User: A phenylalanine on one of the target's loops lies against CDR2 of a nanobody, and I want to understand the interface around it. The target is a pyridoxamine 5'-phosphate oxidase N-terminal domain-containing protein from Candidatus Wolfebacteria.

Target sequence: MNLTEKQKELLNRRKVVALATASKDADPQVTFVEINLVEDDDLVFTDNQMTTARNNILENGKVVLMAFEQDYGYCLKLFGTAQYHTGGERFEYVKHLADNEGFSPRAAVVITIEHVIEFS

Starting nanobody: QVQLVESGGGLVQPGGSLRLSCVDSRSSSGLNYRNWYRQAPGKERELVAALKVSGETAYADSVKGRFTISRDNAKNTVYLQMRDLKPEDTAVYYCNLREVNSGPSGPWGQGTQVTVSS

Predicted starting complex, target first:
């Protein structure tokens, strides 16, 4: 599913978003992630030191992301499937980001967007 | 404009401890990166510690296990707790604040001097 230009604009501006994951036993987890790349139909962020969220993604991949304007006048919920890349083009991209200076990235997490809910 | 004020440096004997502070006077920095850099005379500025919004941290190999970066968002303050200080830690220490996916931002502040000497 392709993101609209308005949706991409918010994500490129509000780069830090909430990531929800769950175990197969429905134990929920929420954490903040920093979006490194916004494409038409996917998002990329880096796993440096994730724990529970990483385990959940490897187990079932189901995720929800939430981003919003600082005044809450425009909000997005993004439903998708996470893929955990320990090699390839997306992993090489995150390894060389200035934001990852000093870190040892374990993977690029690629979220394929399946469904979007907008609030305004 | 970002305004960062470093403090807490000083003269300390080898094996000693210091805690550096960096205050962002703009109060809008809760979603920004916090980093500590240092620069010794005649050397390039180097990354010492980094703290992502996610809570993930990174440290230079030379300081791992001795230094801890932390933050107090209520005070818009980032800290560098330095333990077991060594002469090679002598440098001016700078904090740096930047938006996610932005390059390092300037201007750099004056920094705070740390001198480890017997």
């Amino acid at each position: 599913m392709n993101l609209t230009e308005k949706q991409k604009e918010l994500l490129n501006r509000r780069k830090v978003v909430a990531l929800a994951t769950a175990s197969k036993d429905a134990d929920p987890q929420v954490t903040f992630v920093e979006i490194n790349l916004v494409e038409d139909d996917d998002l990329v962020f880096t796993d440096n030191q994730m724990t529970t969220a990483r385990n959940n993604i490897l187990e079932n991949g189901k995720v929800v992301l939430m981003a919003f304007e600082q005044d809450y006048g425009y909000c997005l919920k993004l439903f998708g499937t996470a893929q955990y890349h320990t090699g390839g083009e997306r992993f090489e991209y995150v390894k060389h980001l200035a934001d990852n200076e000093g870190f040892s990235p374990r993977a690029a997490v690629v979220i394929t967007i399946e469904h979007v809910i907008e609030f305004s | 404009q970002v305004q960062l004020v470093e403090s807490g440096g000083g003269l300390v004997q080898p094996g000693g401890s210091l805690r550096l502070s960096c205050v962002d006077s703009r109060s809008s920095s809760g979603l920004n990166y916090r980093n500590w850099y240092r620069q010794a005379p005649g050397k390039e500025r180097e990354l010492v510690a980094a703290l992502k919004v996610s809570g993930e941290t990174a440290y230079a190999d030379s300081v791992k296990g001795r230094f801890t970066i932390s933050r107090d968002n209520a005070k818009n303050t980032v800290y560098l707790q330095m333990r077991d200080l060594k002469p090679e830690d002598t440098a001016v220490y700078y904090c740096n604040l930047r938006e996610v996916n932005s390059g390092p931002s300037g201007p750099w502040g004056q920094g705070t001097q740390v001198t480890v000497s017997s």

Advisor: That residue is the target's Phe103, with numbering sequential along each chain rather than by an antibody scheme. All structures and outcomes here are model predictions, plausible but untested.

User: The first step is Ser54Leu/Arg98Trp. In CDR2, Ser54 grazes the target's Phe32 and Glu34; in CDR3, Arg98 hydrogen-bonds to the backbone of target Ala98. What happens?

Advisor: Predicted binding is stronger, making this the current lead. Leu54 covers the target's Val16, Phe32, Val33 and Glu34, while Trp98 hydrogen-bonds to target Asp99. Burying that largely nonpolar strand surface probably helps, though either edit could be responsible.

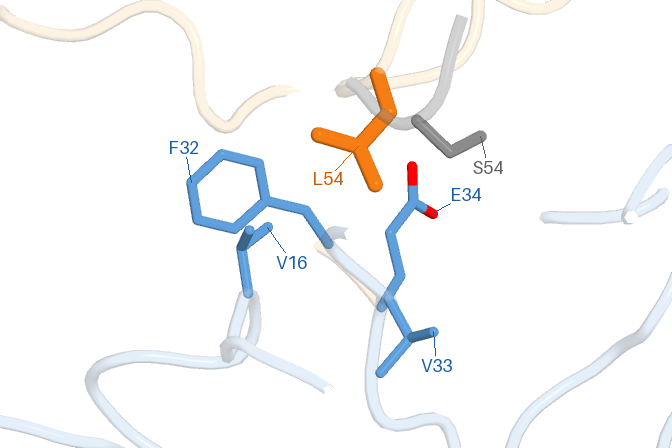
Ser54Leu beside target Val16, Phe32, Val33 and Glu34, with the old side chain gray, the new orange and target residues blue. Throughout, dashed lines are the polar contacts of just the one model drawn; the description keeps to bonds found in a majority of the models.

User: What about Trp98Tyr/Val100Ile? Trp98 meets target Asp99, and Val100 rests on target Lys15.

Advisor: The modelled interface improves, and both edits are kept. Tyr98 makes only light contact, but Ile100 reaches target Glu34 and adds a backbone hydrogen bond to Lys15. Its extra carbon may fill the space better.

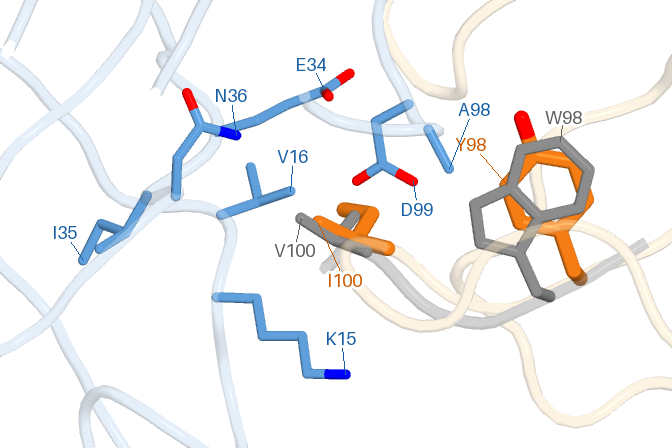
Trp98Tyr/Val100Ile with target Lys15, Glu34, Ala98 and Asp99.

User: And Glu99Asn? The binder's Glu99 forms a salt bridge with target Lys15.

Advisor: This is predicted to be strongly deleterious. Asn99 finds no lasting partner, and binder Asn101 loses its hydrogen bonds to target Ile35 and Asn36. The charge pair may help anchor CDR3.

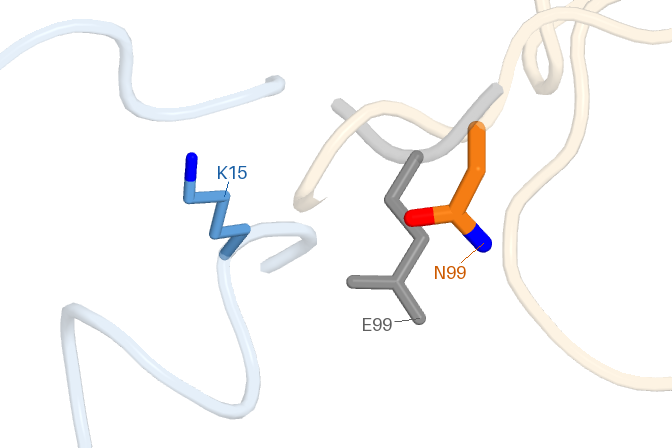
Glu99Asn with target Lys15.

User: Try Lys52Gly/Ala58Met in CDR2. Lys52 hydrogen-bonds to the target's Asn100 and Asp99 backbone and lies against Phe103. Ala58 touches target Gly102 and Phe103.

Advisor: Predicted binding is much weaker, with no reliable placement of the binder. Glycine removes an amine suited to those oxygen atoms, and methionine may crowd the loop.

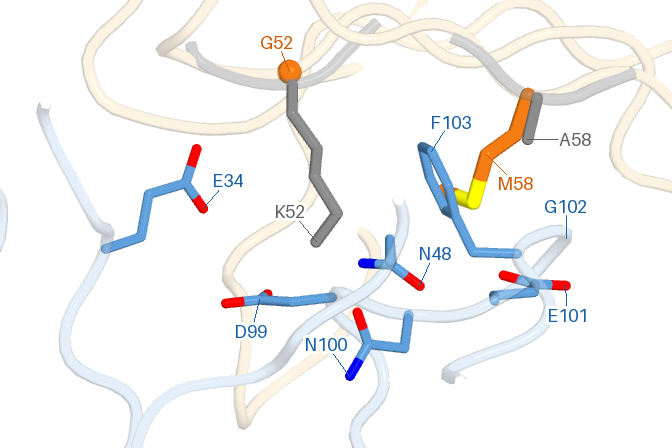
Lys52Gly/Ala58Met overlaid on the earlier pose, with target Asp99, Asn100, Gly102 and Phe103.

User: What does Pro104Leu do? This CDR3 proline only brushes target Ala98.

Advisor: The modelled interface deteriorates. Leu104 makes no consistent contact, and binder Asn101 loses the same hydrogen bonds. Proline's rigidity may support the loop's shape.

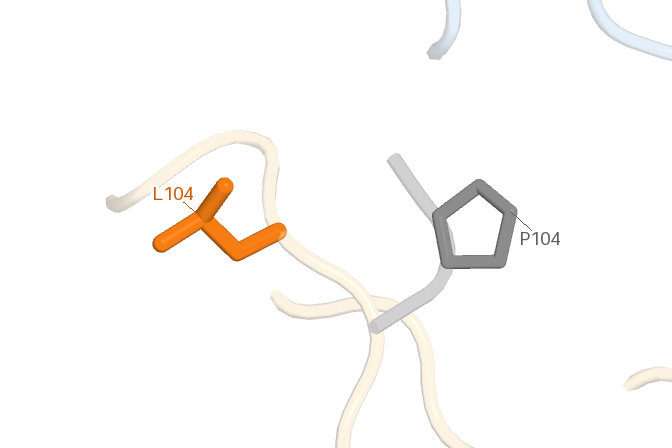
Pro104Leu with the old binder overlaid on the new pose and no target residue close enough to draw.

User: Next is Tyr33Asp/Thr57Leu. Tyr33, in CDR1, touches target Asp99 and hydrogen-bonds to Glu34. The backbone of Thr57, in CDR2, bonds to target Gln49.

Advisor: The pair is predicted to be highly deleterious, and the binder's position becomes uncertain. Aspartate may be repelled by those two target acids, but Leu57 could also contribute.

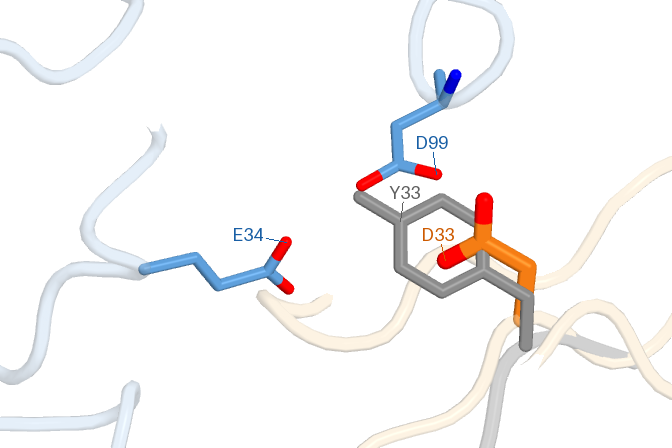
Tyr33Asp overlaid on the earlier pose, with target Glu34 and Asp99.

User: How about Leu31Tyr/Ser102Arg? Leu31, in CDR1, skims target Arg14 and Val16, and Ser102, in CDR3, skims target Asp99.

Advisor: The modelled interface deteriorates sharply. Tyr31 lies against both its neighbours and hydrogen-bonds to Arg14, but Arg102 finds no partner and binder Asn101 again loses bonds. A disturbed CDR3 may outweigh the new contacts.

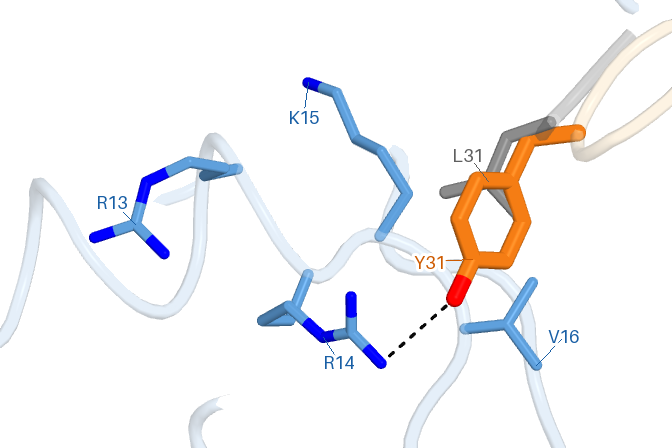
Leu31Tyr with target Arg14 and Val16.

User: And Leu31Ile/Tyr98Ser? Leu31 has those same light contacts, while Tyr98 grazes target Ala98 and Asp99.

Advisor: Predicted binding is far weaker. Ile31 settles against target Val16, and Ser98 loses touch with the target. These small contact changes don't explain so large a drop.

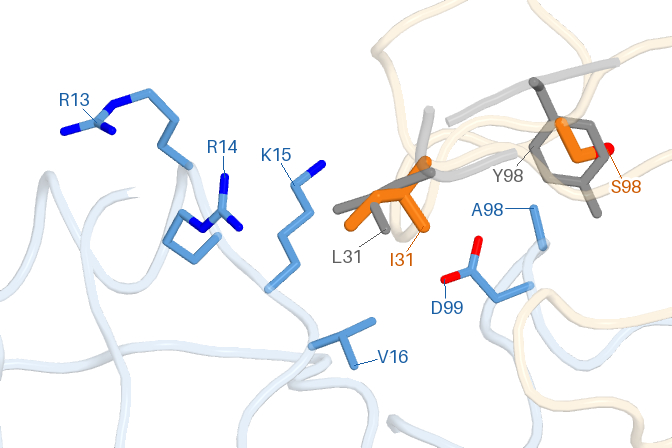
Leu31Ile/Tyr98Ser with target Arg14, Val16, Ala98 and Asp99.

User: Consider Ala50Asn/Lys52Tyr. Both CDR2 residues touch target Phe103, and Lys52 also bonds to target Asp99 and Asn100.

Advisor: This is predicted to be severely deleterious, leaving no trustworthy pose. Larger groups may not fit beside Phe103, and the lysine's charge is gone again.

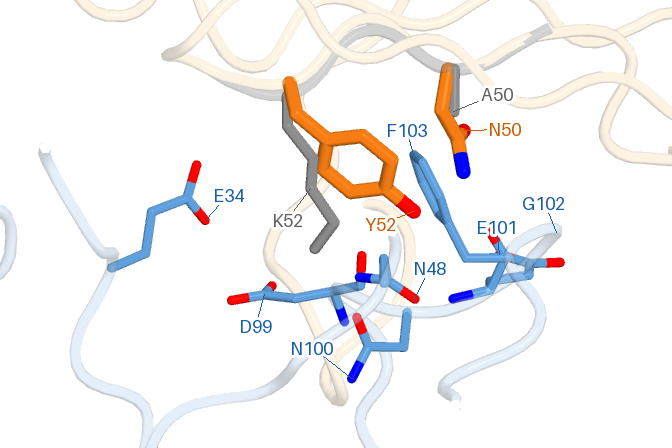
Ala50Asn/Lys52Tyr overlaid on the earlier pose, with target Asp99, Asn100 and Phe103.

User: What of Ile100Gln/Pro104Val? Ile100 lies against target Lys15 and Glu34, with a backbone bond to Lys15. Pro104 brushes target Ala98.

Advisor: Predicted binding is weaker. Gln100 hydrogen-bonds to target Glu34 and Asp99, but the Lys15 bond goes, as do binder Asn101's bonds to Ile35 and Asn36. Val104 makes no lasting contact, and losing proline may again loosen the loop.

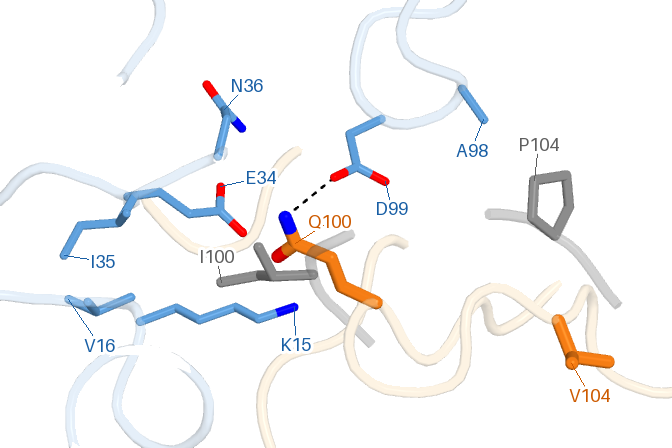
Ile100Gln/Pro104Val with target Lys15, Glu34, Ile35, Asn36 and Asp99.

User: And Tyr33Lys? The tyrosine hydrogen-bonds to target Glu34 and rests on Asp99.

Advisor: The edit is predicted to be beneficial and joins the current lead. Lys33 hydrogen-bonds to the backbone of target Ala98, Asp99 and Glu101, and framework Tyr37 regains a bond to Glu101. An amine probably suits the carbonyls at this acidic helix end.

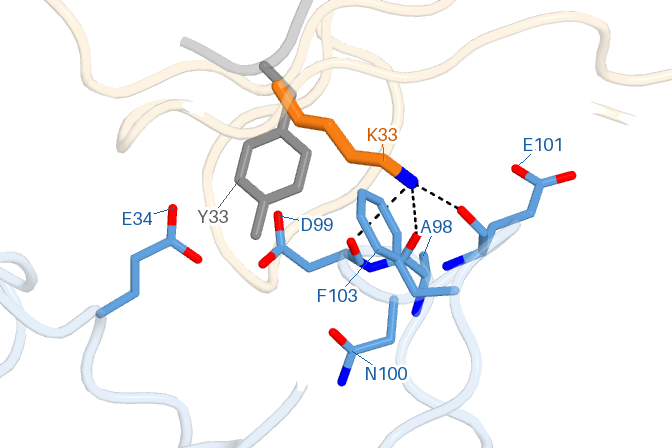
Tyr33Lys with target Glu34, Ala98, Asp99 and Glu101.

User: What about Thr57Phe? Thr57 bonds to target Gln49 through its backbone.

Advisor: The modelled interface deteriorates greatly. Phe57 keeps that bond, so the contacts offer no explanation.

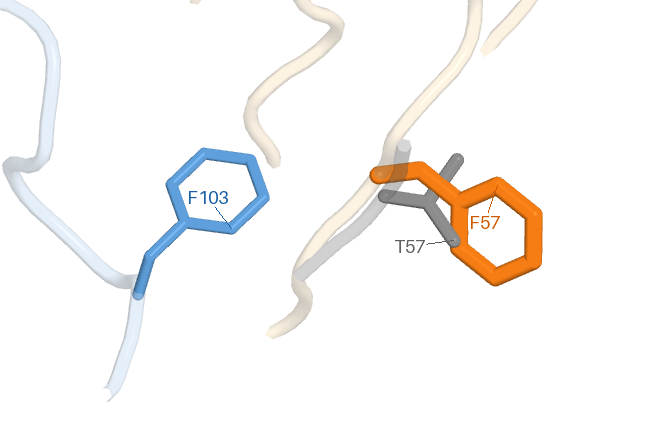
Thr57Phe with target Phe103.

User: And Leu31Phe/Thr57Asp? Leu31 skims target Arg14 and Val16, while Thr57 holds its backbone bond to Gln49.

Advisor: Predicted binding is much weaker, and the model cannot place the binder with confidence. Either edit may contribute. Threonine's strand-favoring shape might matter to CDR2, which would fit the leucine and phenylalanine variants at 57 too.

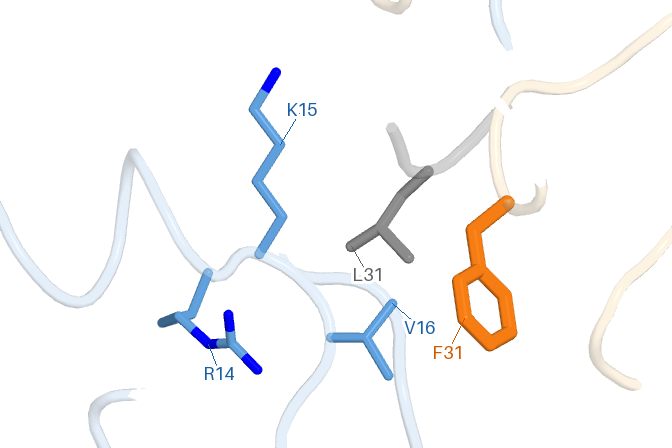
Leu31Phe overlaid on the earlier pose, with target Arg14, Lys15 and Val16.

User: Try Leu54Arg. Leu54 covers target Val16, Phe32, Val33 and Glu34.

Advisor: This is predicted to be strongly deleterious. Arg54 hydrogen-bonds to target Thr31 and the Phe32 backbone, but of the four original partners it keeps only Phe32. Polar bonds apparently cannot replace the nonpolar cover.

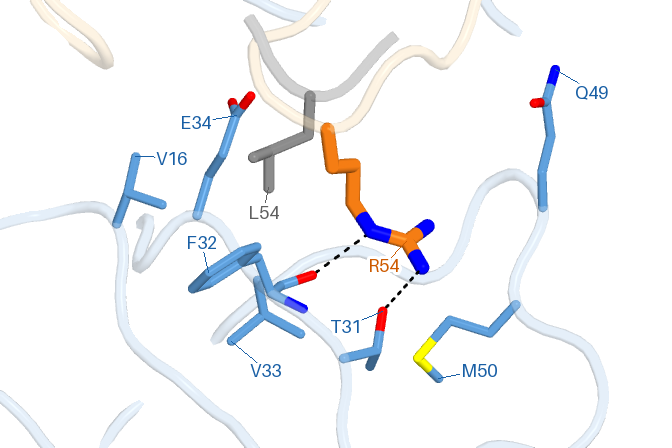
Leu54Arg with target Val16, Thr31, Phe32, Val33 and Glu34.

User: How does Glu56Tyr/Tyr98Asp fare? Glu56, in CDR2, hydrogen-bonds to target Asn48 and the Gln49 backbone and touches Phe103. Tyr98 rests on target Ala98.

Advisor: The modelled interface deteriorates. Tyr56 merely leans on Gln49, binder Thr57 loses its bond there, and Asp98 sits near the target's like-charged Glu101. Lost bonds and repulsion could both count.

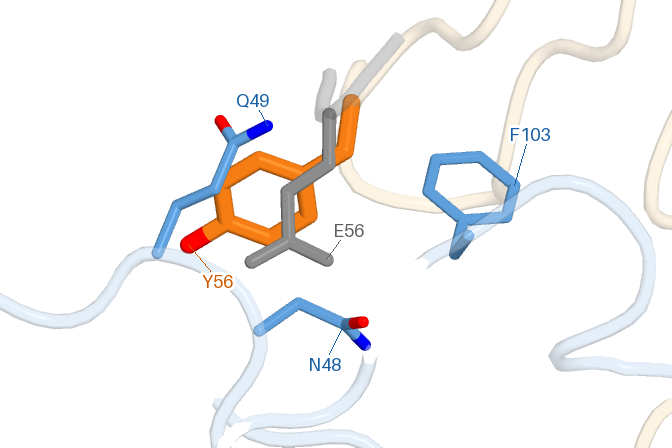
Glu56Tyr with target Asn48, Gln49 and Phe103.

User: What about Val53Pro? This CDR2 valine lies against target Glu34.

Advisor: Predicted binding is stronger, so the current lead takes the proline. Pro53 keeps that contact, Leu54 regains a backbone bond to Glu34, and binder Glu99 renews its salt bridge with Lys15, although Ile100 loses its backbone bond. Proline may hold CDR2 in a favorable turn.

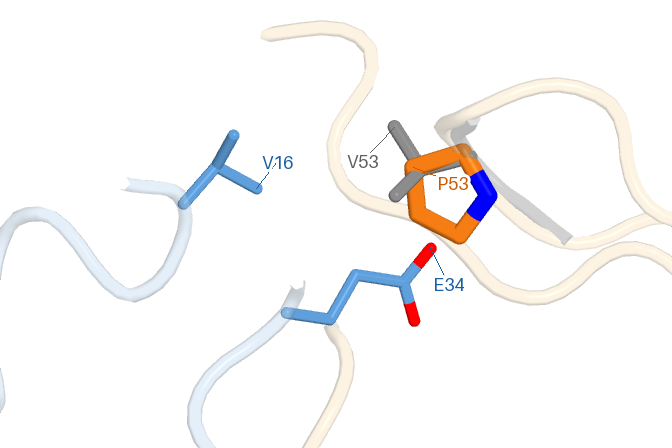
Val53Pro with target Val16 and Glu34.

User: And Leu54Val? Leu54 now has its four target partners plus that backbone bond.

Advisor: The edit is predicted to be neutral, and leucine stays. Val54 preserves all those contacts, suggesting that a smaller nonpolar branch suffices.

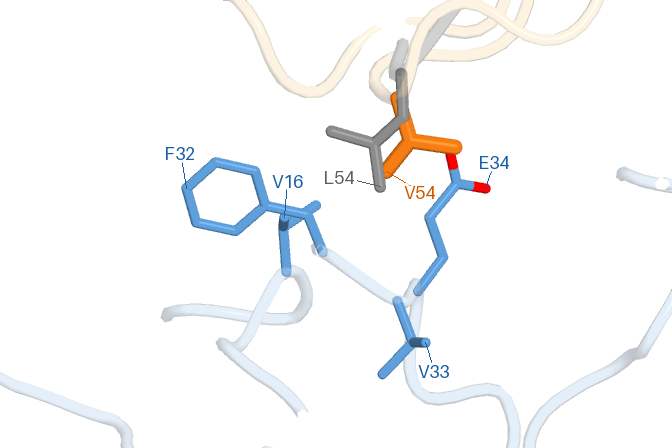
Leu54Val with target Val16, Phe32, Val33 and Glu34.

User: What happens with Ala58Ile/Tyr98Ser? Ala58 touches target Gly102 and Phe103, while Tyr98 rests on target Ala98 and bonds to its backbone.

Advisor: The modelled interface deteriorates markedly, with no dependable pose. Isoleucine may be too bulky and serine too short, but their effects cannot be separated.

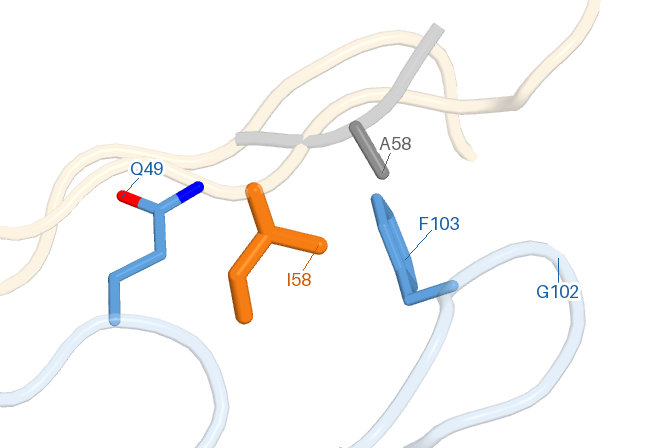
Ala58Ile with target Gln49, Gly102 and Phe103.

User: Which design comes out best, and what does this target want?

Advisor: The best carries Tyr33Lys/Val53Pro/Ser54Leu/Arg98Tyr/Val100Ile. Its interface is confidently modelled, and predicted binding is far stronger than at the start.

Its sequence: QVQLVESGGGLVQPGGSLRLSCVDSRSSSGLNKRNWYRQAPGKERELVAALKPLGETAYADSVKGRFTISRDNAKNTVYLQMRDLKPEDTAVYYCNLYEINSGPSGPWGQGTQVTVSS

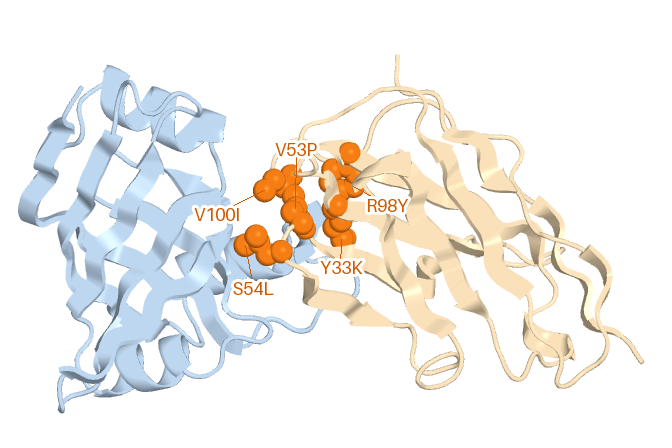
The final complex, with the target pale blue, the binder pale orange and side chains that differ from the start as orange spheres.

The predictions favor a branched nonpolar residue at binder position 54, over the target's Val16 and Phe32–Glu34 strand, with proline at 53. They favor lysine at 33, facing the target's Ala98–Glu101 backbone, and glutamate at 99, opposite target Lys15. Thr57 and Pro104 are best retained, perhaps for shape.

Less certainly, since they changed only in pairs, the predictions favor Lys52 beside target Glu34 and Asn100, small alanines at 50 and 58 around Phe103, Glu56 bonding to Asn48 and Gln49, and Tyr98 and Ile100 in CDR3. They disfavor arginine on the nonpolar strand patch, neutralizing binder Glu99 and, more tentatively, crowding Phe103 or placing aspartate at binder positions 33 or 98, near the target's acids.